# Interface variants of a minibinder against a PRC-barrel protein

Target, a PRC-barrel domain-containing protein from Bacillota: MLKISELRLHDVINVIDGKRLGMIRDIDIDVETGRVKSIILPGNTRFFNFLTKNEEVVVPWEKIVKIGVDVILVELSSTSQLQLK

Starting binder, 68 residues: PNKPRIITLKKLKSMTIEQLKELAEYSMRRPPDWKKIMRETKKDTKKLNGEVALLYTIFDIIEEKENQ

Computed backbone of the complex, before any changes:
């Protein structure tokens, strides 16, 4: 069984293009169902900081393909990757 | 004032053990929709873990707080 708090230790990789999306910043959980709704990944974090930092990538739980030992594989099209809050 | 429908992991970690226990009790009063769960999980077993994520996460955080 997988602990949700341990997911933050995994790199997230998009299997469509092989890009490393970074690590989970936060997880949205639906209180009414108790289900994970989505994982929140960094968007643009080129260390230039507060001026470029404000785009987070929201990945629905259903788009997670596999949770491995060291990585989480997701399947995102370009449009889905840019779902901003 | 209604309770928020979406809660984040960061928020859960900031809650007190008493608050976490109250949330867990609220969640446990809701029976799982097994019919829907079986339909959704025949394709992917990780969805079943997602179905109970709130309770597991709450208990994990309580354990962490009690150890520290």
């Amino acid at each position: 069984m997988l602990k949700i708090s341990e997911l933050r230790l995994h790199d997230v990789i998009n299997v469509i293009d092989g890009k490393r999306l970074g690590m989970i910043r936060d997880i949205d959980i639906d209180v009414e169902t108790g289900r994970v709704k989505s994982i929140i990944l960094p968007g643009n974090t080129r260390f230039f900081n507060f001026l470029t930092k404000n785009e987070e990538v929201v990945v629905p739980w259903e788009k997670i393909v596999k949770i491995g030992v060291d990585v989480i594989l997701v399947e995102l099209s370009s449009t889905s990757q840019l779902q901003l809050k | 004032p209604n309770k928020p429908r979406i809660i984040t992991l960061k928020k859960l970690k900031s809650m007190t053990i008493e608050q976490l226990k109250e949330l867990a009790e609220y969640s446990m009063r809701r029976p799982p929709d097994w019919k829907k769960i079986m339909r959704e999980t025949k394709k992917d077993t990780k969805k079943l873990n997602g179905e109970v994520a709130l309770l597991y996460t709450i208990f994990d955080i309580i354990e962490e707080k009690e150890n520290q």

The site centres on the target's Asp26–Asp30 strand, its Val31–Thr33 loop and the returning Gly34–Lys37 strand. Beside them lie the target's N-terminal residues and its Trp61, Ile64 and Ile67. The binder pairs a short strand with the first strand and lays its fourth helix along the second. All structures and outcomes here are computed, not measured.

## The paired strand and its flanks

Step 1 combines p.Leu9Arg and p.Leu23Tyr. Binder Leu9 rests on target Arg8 and Ile27 and hydrogen-bonds through its backbone, while Leu23 grazes target Val31. Against the running best, the pair is predicted to be far worse. No reliable complex emerges, possibly because Arg9 brings positive charge beside target Arg8.

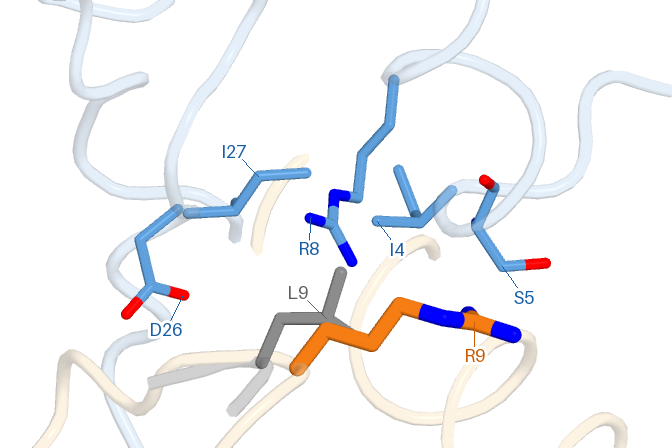
Mutation p.Leu9Arg laid onto the earlier pose, with the old side chain gray, the new one orange, and target residues including Arg8, Asp26 and Ile27 blue. Here and below, any dashes link polar atoms that lie close in one sampled model; the text goes by what most predictions agree on, which may be fewer bonds.

Step 2 introduces p.Lys46Gln and p.Asn49Asp. Binder Lys46 contacts target Ile64 and Ile67, and Asn49 skims target Met1 and Leu2. Predicted affinity is essentially unaltered. Gln46 keeps only target Ile67, while Asp49 hydrogen-bonds to the target's Leu2 backbone, perhaps offsetting the loss.

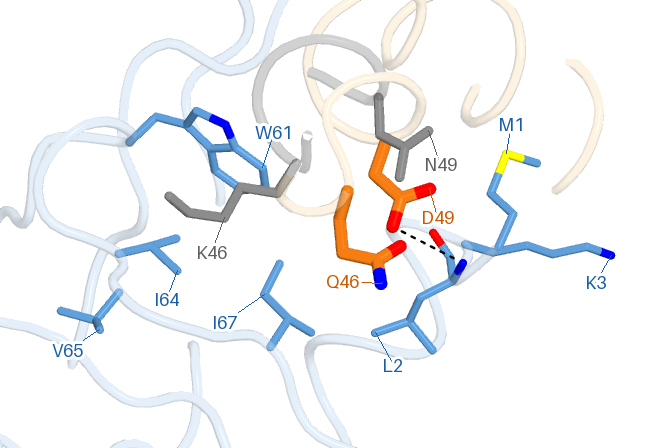
Mutations p.Lys46Gln and p.Asn49Asp with target Leu2, Ile64 and Ile67.

Step 3 makes p.Arg30Glu and p.Glu51Leu, replacing residues that form salt bridges with target Glu32 and Arg35, respectively. With both in place, the binder is expected to bind far worse. It has no dependable pose; losing the bridges and setting Glu30 against an acidic residue is a plausible cause.

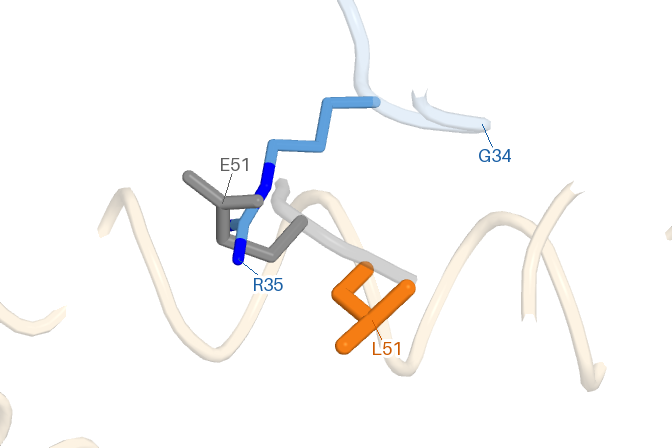
Mutation p.Glu51Leu with target Gly34 and Arg35.

Step 4 examines p.Ile6Thr and p.Tyr26Met. Binder Ile6 lies across target Asp28–Asp30 and Lys37, and Tyr26 meets target Val31 and Glu32. Predicted binding is largely unaffected. Met26 makes no lasting contact, but Thr6 hydrogen-bonds to target Asp28, which may compensate.

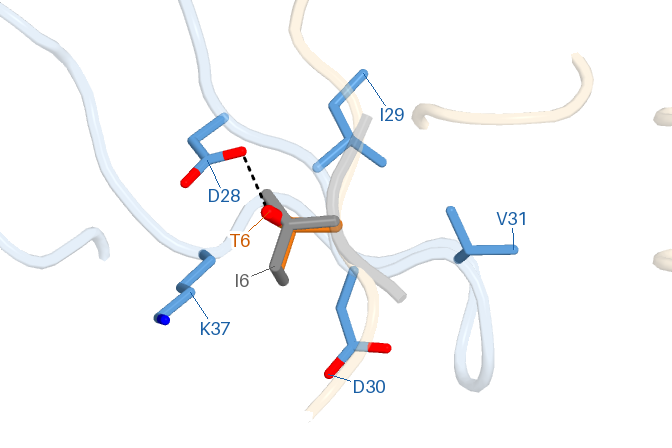
Mutation p.Ile6Thr with target Asp28, Ile29 and Asp30.

Step 5 pairs p.Arg5Val with p.Glu40Leu. Binder Arg5 forms a salt bridge with target Asp30 and a backbone bond with target Val31; Glu40 has no stable contact. Relative to the running best, the prediction is far worse. The variant cannot be placed with confidence, perhaps because this acidic stretch loses a positive partner.

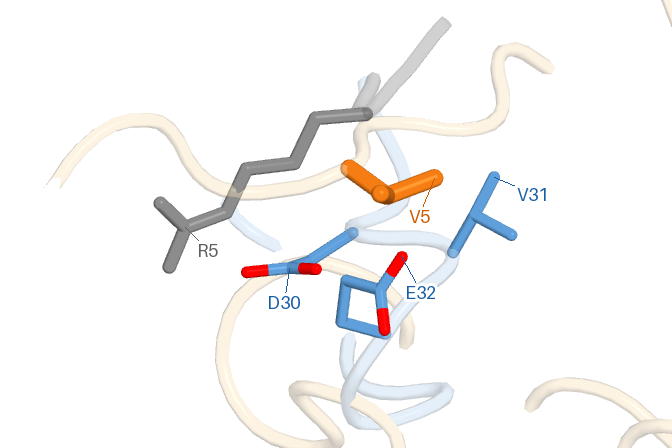
Mutation p.Arg5Val laid onto the earlier pose, with target Asp30, Val31 and Glu32.

## The target's loop and returning strand

Step 6 combines p.Asp33Gly, at a position without steady contact, with p.Glu51Leu, at the salt bridge to target Arg35. Computed affinity is about the same. Leu51 lies against target Thr33 and bonds to its backbone, while binder Gly50 loses its bond to target Val36. This tolerance suggests that p.Arg30Glu is the larger problem in step 3.

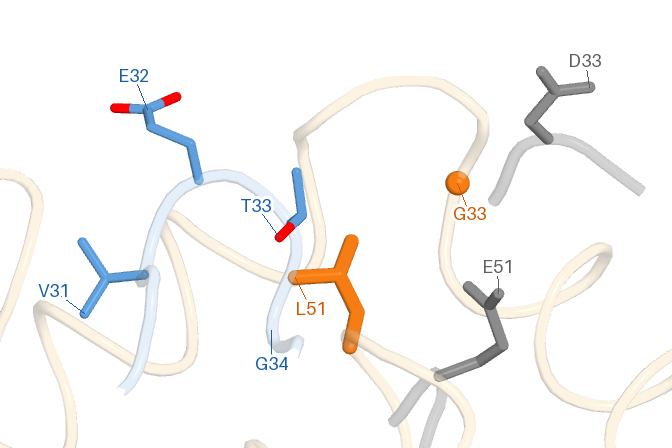
Mutations p.Glu51Leu and p.Asp33Gly with target Val31–Gly34, the old binder laid onto the new pose.

Step 7 introduces p.Asn49Arg and p.Gly50Tyr. Binder Asn49 brushes the target's N-terminus, and Gly50 shares a backbone hydrogen bond with target Val36. With these mutations, the binder is predicted to bind far worse. No credible pose results; the larger side chains may prevent the backbones from approaching.

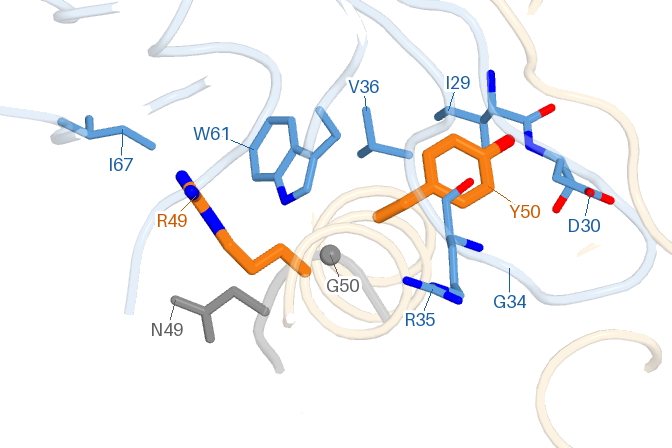
Mutations p.Asn49Arg and p.Gly50Tyr laid onto the earlier pose, with target Arg35, Val36 and Trp61.

Step 8 examines p.Ile6Thr with p.Pro31Phe, still on the starting design. Binder Ile6 covers the target strand around Asp28, whereas Pro31 has no regular partner. Predicted binding is enhanced, and this variant becomes the running best. Thr6 hydrogen-bonds to target Asp28, Phe31 rests on target Thr33, and binder Thr8 gains a bond to target Asp26. The added loop contact may help, although neither mutation is tested alone.

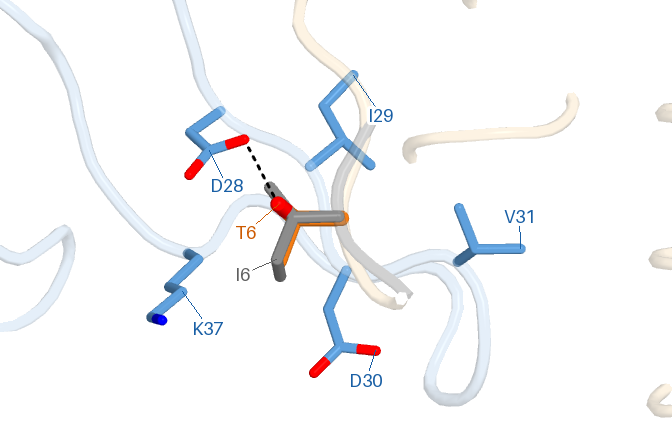
Mutation p.Ile6Thr with target Asp28, Asp30 and Lys37.

## The surface beneath the fourth helix

Step 9 makes p.Thr45Pro, p.Asn49Leu and p.Asp60Glu. Binder Thr45 grazes target Leu2, Asn49 now sits against target Arg35, Val36 and Trp61, and Asp60 engages target Lys3 and Ser5. Against the running best, the set is predicted to be better and is carried forward. Pro45 meets target Leu2 and Ile67, Leu49 nestles among target Leu2, Val36 and Trp61, and Glu60 bonds to the backbone of target Ile4 and Ser5. Fuller burial of this nonpolar patch is a likely contributor.

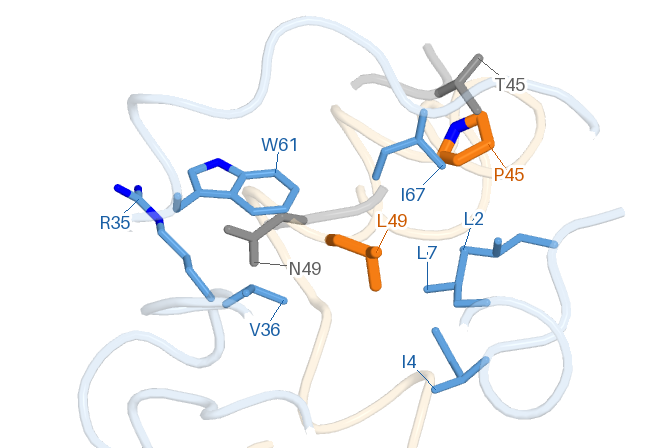
Mutations p.Asn49Leu and p.Thr45Pro with target Leu2, Val36, Trp61 and Ile67.

Step 10 combines p.Ala53Gly and p.Thr57Ile. Binder Ala53 bonds to target Gly34 and touches Arg35 beside it; Thr57 lies on target Ile4 and Ile29. Predicted affinity is improved, and both mutations are kept. Gly53 retains the backbone bond, and Ile57 has the same partners as threonine. Isoleucine probably suits these aliphatic neighbours better than a hydroxyl does, though its share is unresolved.

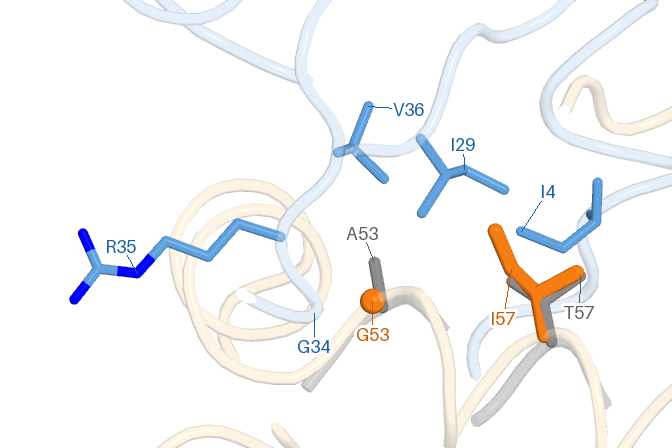
Mutations p.Ala53Gly and p.Thr57Ile with target Ile4, Ile29 and Gly34.

Step 11 introduces p.Thr8Phe, p.Gly50Leu and p.Leu54His. Binder Thr8 touches target Asp26, Gly50 skims target Arg35, Val36 and Trp61, and Leu54 covers target Ile29 and Gly34. With all three in place, the binder is expected to bind far worse. Phe8 and Leu50 add contacts, but His54 loses target Ile29 and binder Leu49 no longer presses on target Val36. Disturbed hydrophobic packing may outweigh the additions.

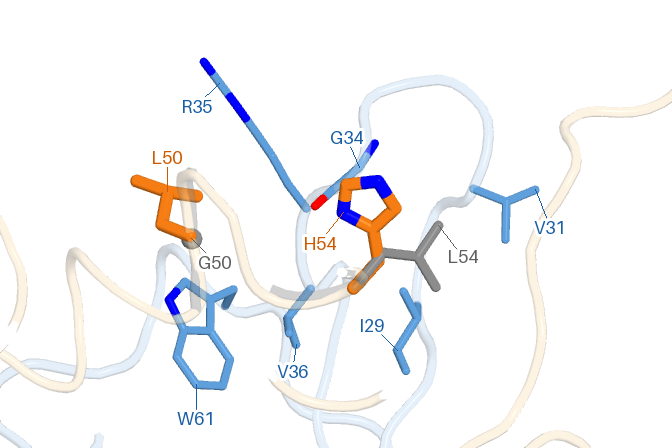
Mutations p.Leu54His and p.Gly50Leu with target Ile29, Gly34, Arg35 and Trp61.

Step 12 examines p.Lys3Trp and p.Glu60Asp. Binder Lys3 scarcely reaches target Glu32, while Glu60 contacts the target's Lys3 and Ile4. Modelled binding is enhanced, making this the running best. Trp3 only brushes target Val31, and the restored Asp60 keeps the bond to the target's Ile4 backbone. The contacts do not explain the gain.

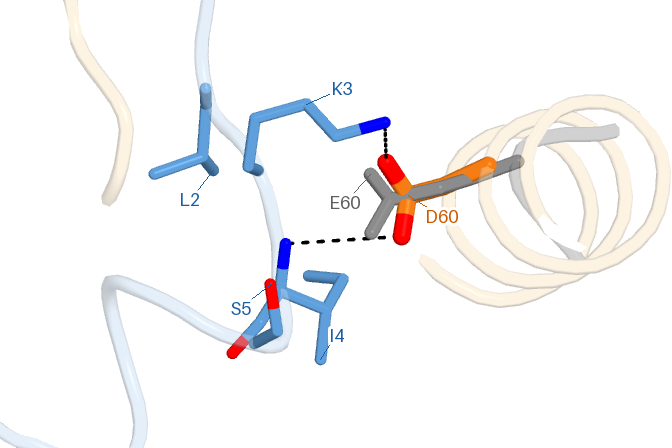
Mutation p.Glu60Asp with target Lys3, Ile4 and Ser5.

## Side chains along the strand and loop

Step 13 makes p.Thr6Ile and p.Glu51Ile. Both old residues now touch only lightly, Thr6 around target Asp28 and Glu51 along target Thr33–Arg35. The pair is predicted to be roughly equivalent to the running best and is not retained. Ile6 regains its strand packing and Ile51 stays marginal, while binder Leu49 loses packing against target Val36, a possible trade-off.

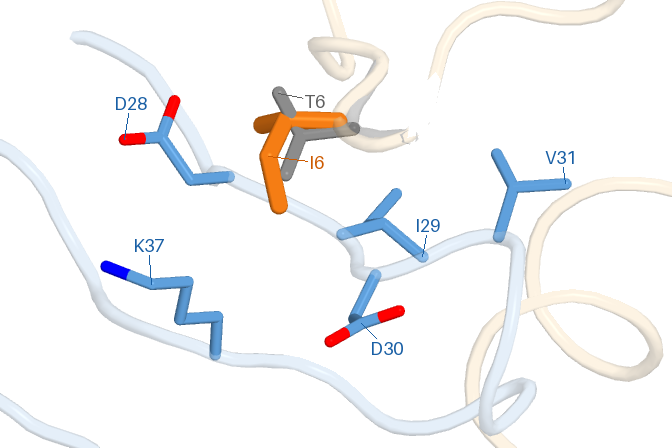
Mutation p.Thr6Ile with target Asp28, Ile29, Asp30 and Lys37.

Step 14 pairs p.Lys10Arg with p.Phe31Thr. Binder Lys10 contacts target Asp26, and Phe31 rests on target Thr33. Predicted affinity is little altered. Arg10 preserves the backbone bond to target Asp26 and Thr31 makes only slight contact, suggesting that the ring is dispensable here.

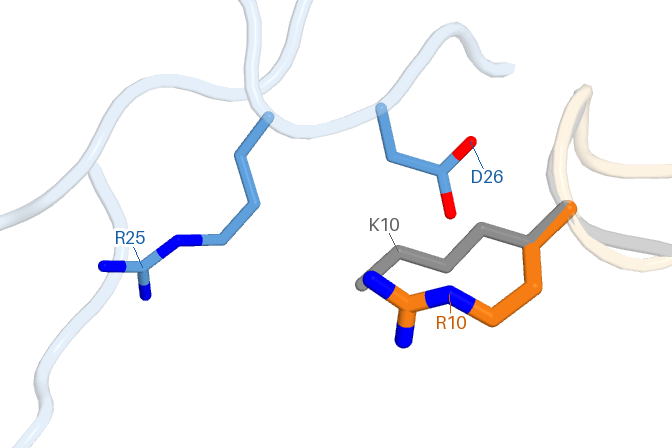
Mutation p.Lys10Arg with target Arg25 and Asp26.

Step 15 introduces p.Arg5Lys and p.Phe31His, where the old residues meet target Val31 and Thr33, respectively. With both in place, the binder is expected to bind about the same. Lys5 conserves the charge and backbone bond, and His31 bonds to the backbone of target Glu32 and Thr33, perhaps replacing a bond lost by binder Arg30.

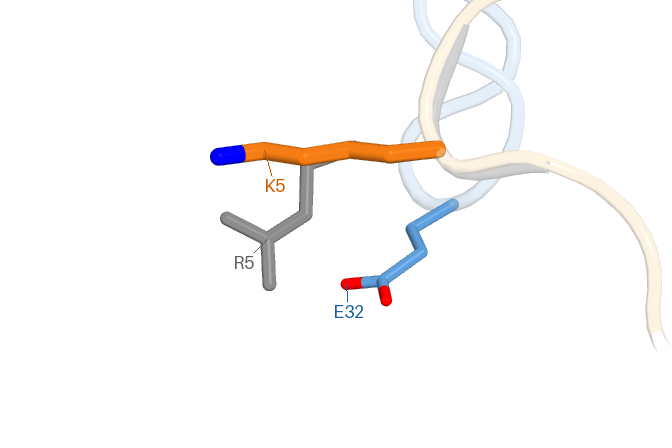
Mutation p.Arg5Lys with target Glu32.

Step 16 examines p.Ile7Ala and p.Phe31Tyr. Binder Ile7 pairs with the target's Ile29 backbone and leans on its Val31; Phe31 touches target Thr33. Computed binding is essentially unaffected. Ala7 keeps only the pairing, and Tyr31 adds contact with target Glu32. The backbone may matter more than the side chain at position 7.

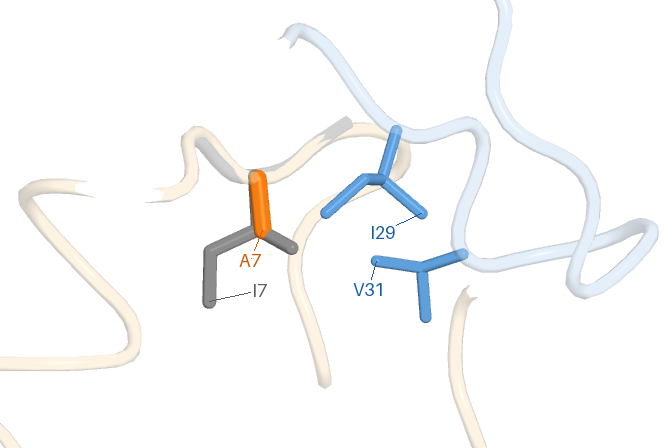
Mutation p.Ile7Ala with target Ile29 and Val31.

## Packing around target Trp61 and Val31

Step 17 combines p.Lys46Trp and p.Leu49Trp. Binder Lys46 engages target Trp61, Ile64 and Ile67, and Leu49 sits among target Leu2, Val36 and Trp61. Against the running best, the prediction is far worse. Trp46 keeps similar partners and Trp49 extends to target Ile4, Leu7 and Ile27, but binder Pro45 and Tyr56 lose packing against target Ile67 and Leu2. The bulky rings may unseat the helix.

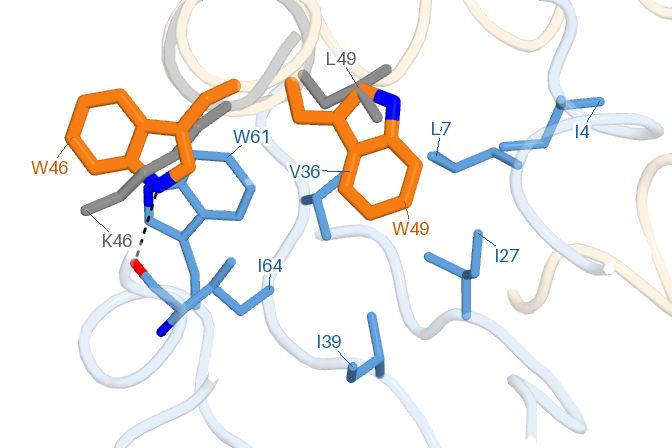
Mutations p.Leu49Trp and p.Lys46Trp with target Ile4, Val36, Trp61 and Ile64.

Step 18 makes p.Ile7Val and p.Tyr26Leu, replacing residues that both lean on target Val31. Predicted affinity is about unchanged. Val7 maintains the strand pairing and touches target Ile29 and Val31, while Leu26 has no persistent contact, again suggesting that the tyrosine contributes little.

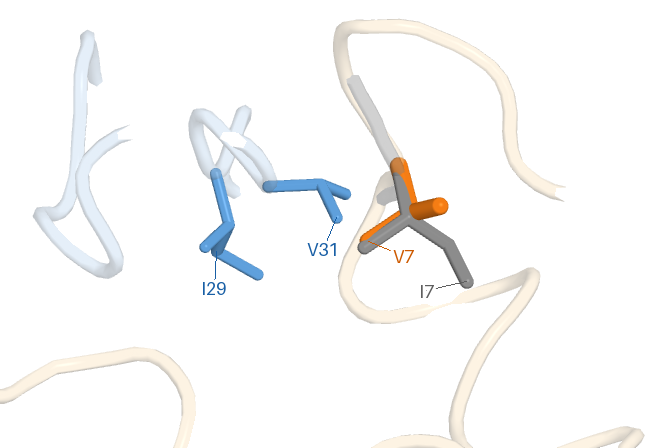
Mutation p.Ile7Val with target Ile29 and Val31.

Step 19 introduces p.Tyr26Arg, p.Leu49Ile and p.Gly50Asn. Binder Tyr26 touches target Val31, Leu49 occupies the nonpolar patch and bonds to the target's Val36 backbone, and Gly50 grazes target Arg35 and Trp61. With these in place, the binder is predicted to bind worse. Arg26 has no steady partner, Asn50 meets target Trp61, and Ile49 loses both target Leu2 and the backbone bond. A β-branched residue beside an enlarged position 50 may fit this close approach poorly.

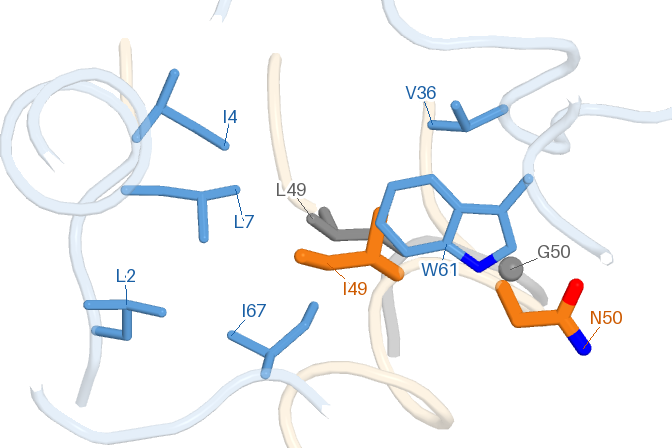
Mutations p.Leu49Ile and p.Gly50Asn with target Leu2, Val36 and Trp61.

## The whole interface

The best design overall comes from step 12 and is predicted to bind far better than the start. It carries p.Lys3Trp, p.Ile6Thr, p.Pro31Phe, p.Thr45Pro, p.Asn49Leu, p.Ala53Gly and p.Thr57Ile.

Final binder: PNWPRTITLKKLKSMTIEQLKELAEYSMRRFPDWKKIMRETKKDPKKLLGEVGLLYIIFDIIEEKENQ

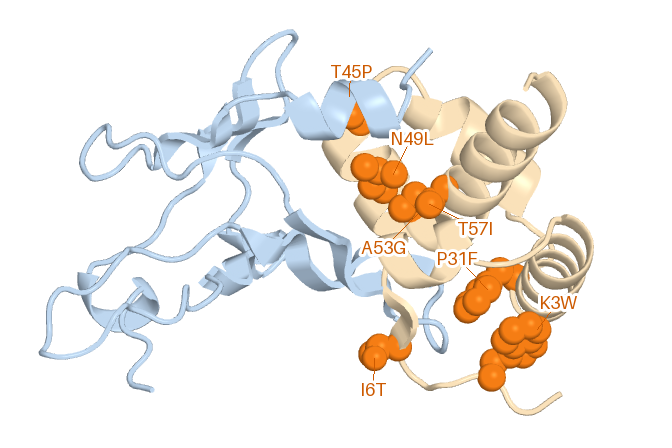
The final complex, with the target pale blue, the binder pale orange and side chains that differ from the start as orange spheres.

The predictions favor a binder that hydrogen-bonds to the backbone of both target strands and the adjoining loop. Binder positions 5, 7 and 9 pair with target Val31, Ile29 and Ile27, and positions 49, 53 and 54 with target Val36 and Gly34. Moderately sized nonpolar side chains surround these bonds: Leu9 against target Ile4 and Ile27, Pro45 and Leu49 over the patch around target Leu2, and Leu54 and Ile57 on target Ile29.

The favored design also has glycine at 50 and 53, Lys46 beside target Ile64, Asp60 at the target's Ile4 backbone, and positive residues at 5 and 30 near target Asp30 and Glu32. Binder positions 6, 7, 26, 31 and 51 accept several side chains. Because mutations come in groups, individual preferences remain inferences, but the predictions argue against charge at 9, an acid at 30, loss of the positive charge at 5, a polar residue at 54, and added bulk at 46, 49 and 50, even where it creates new contacts.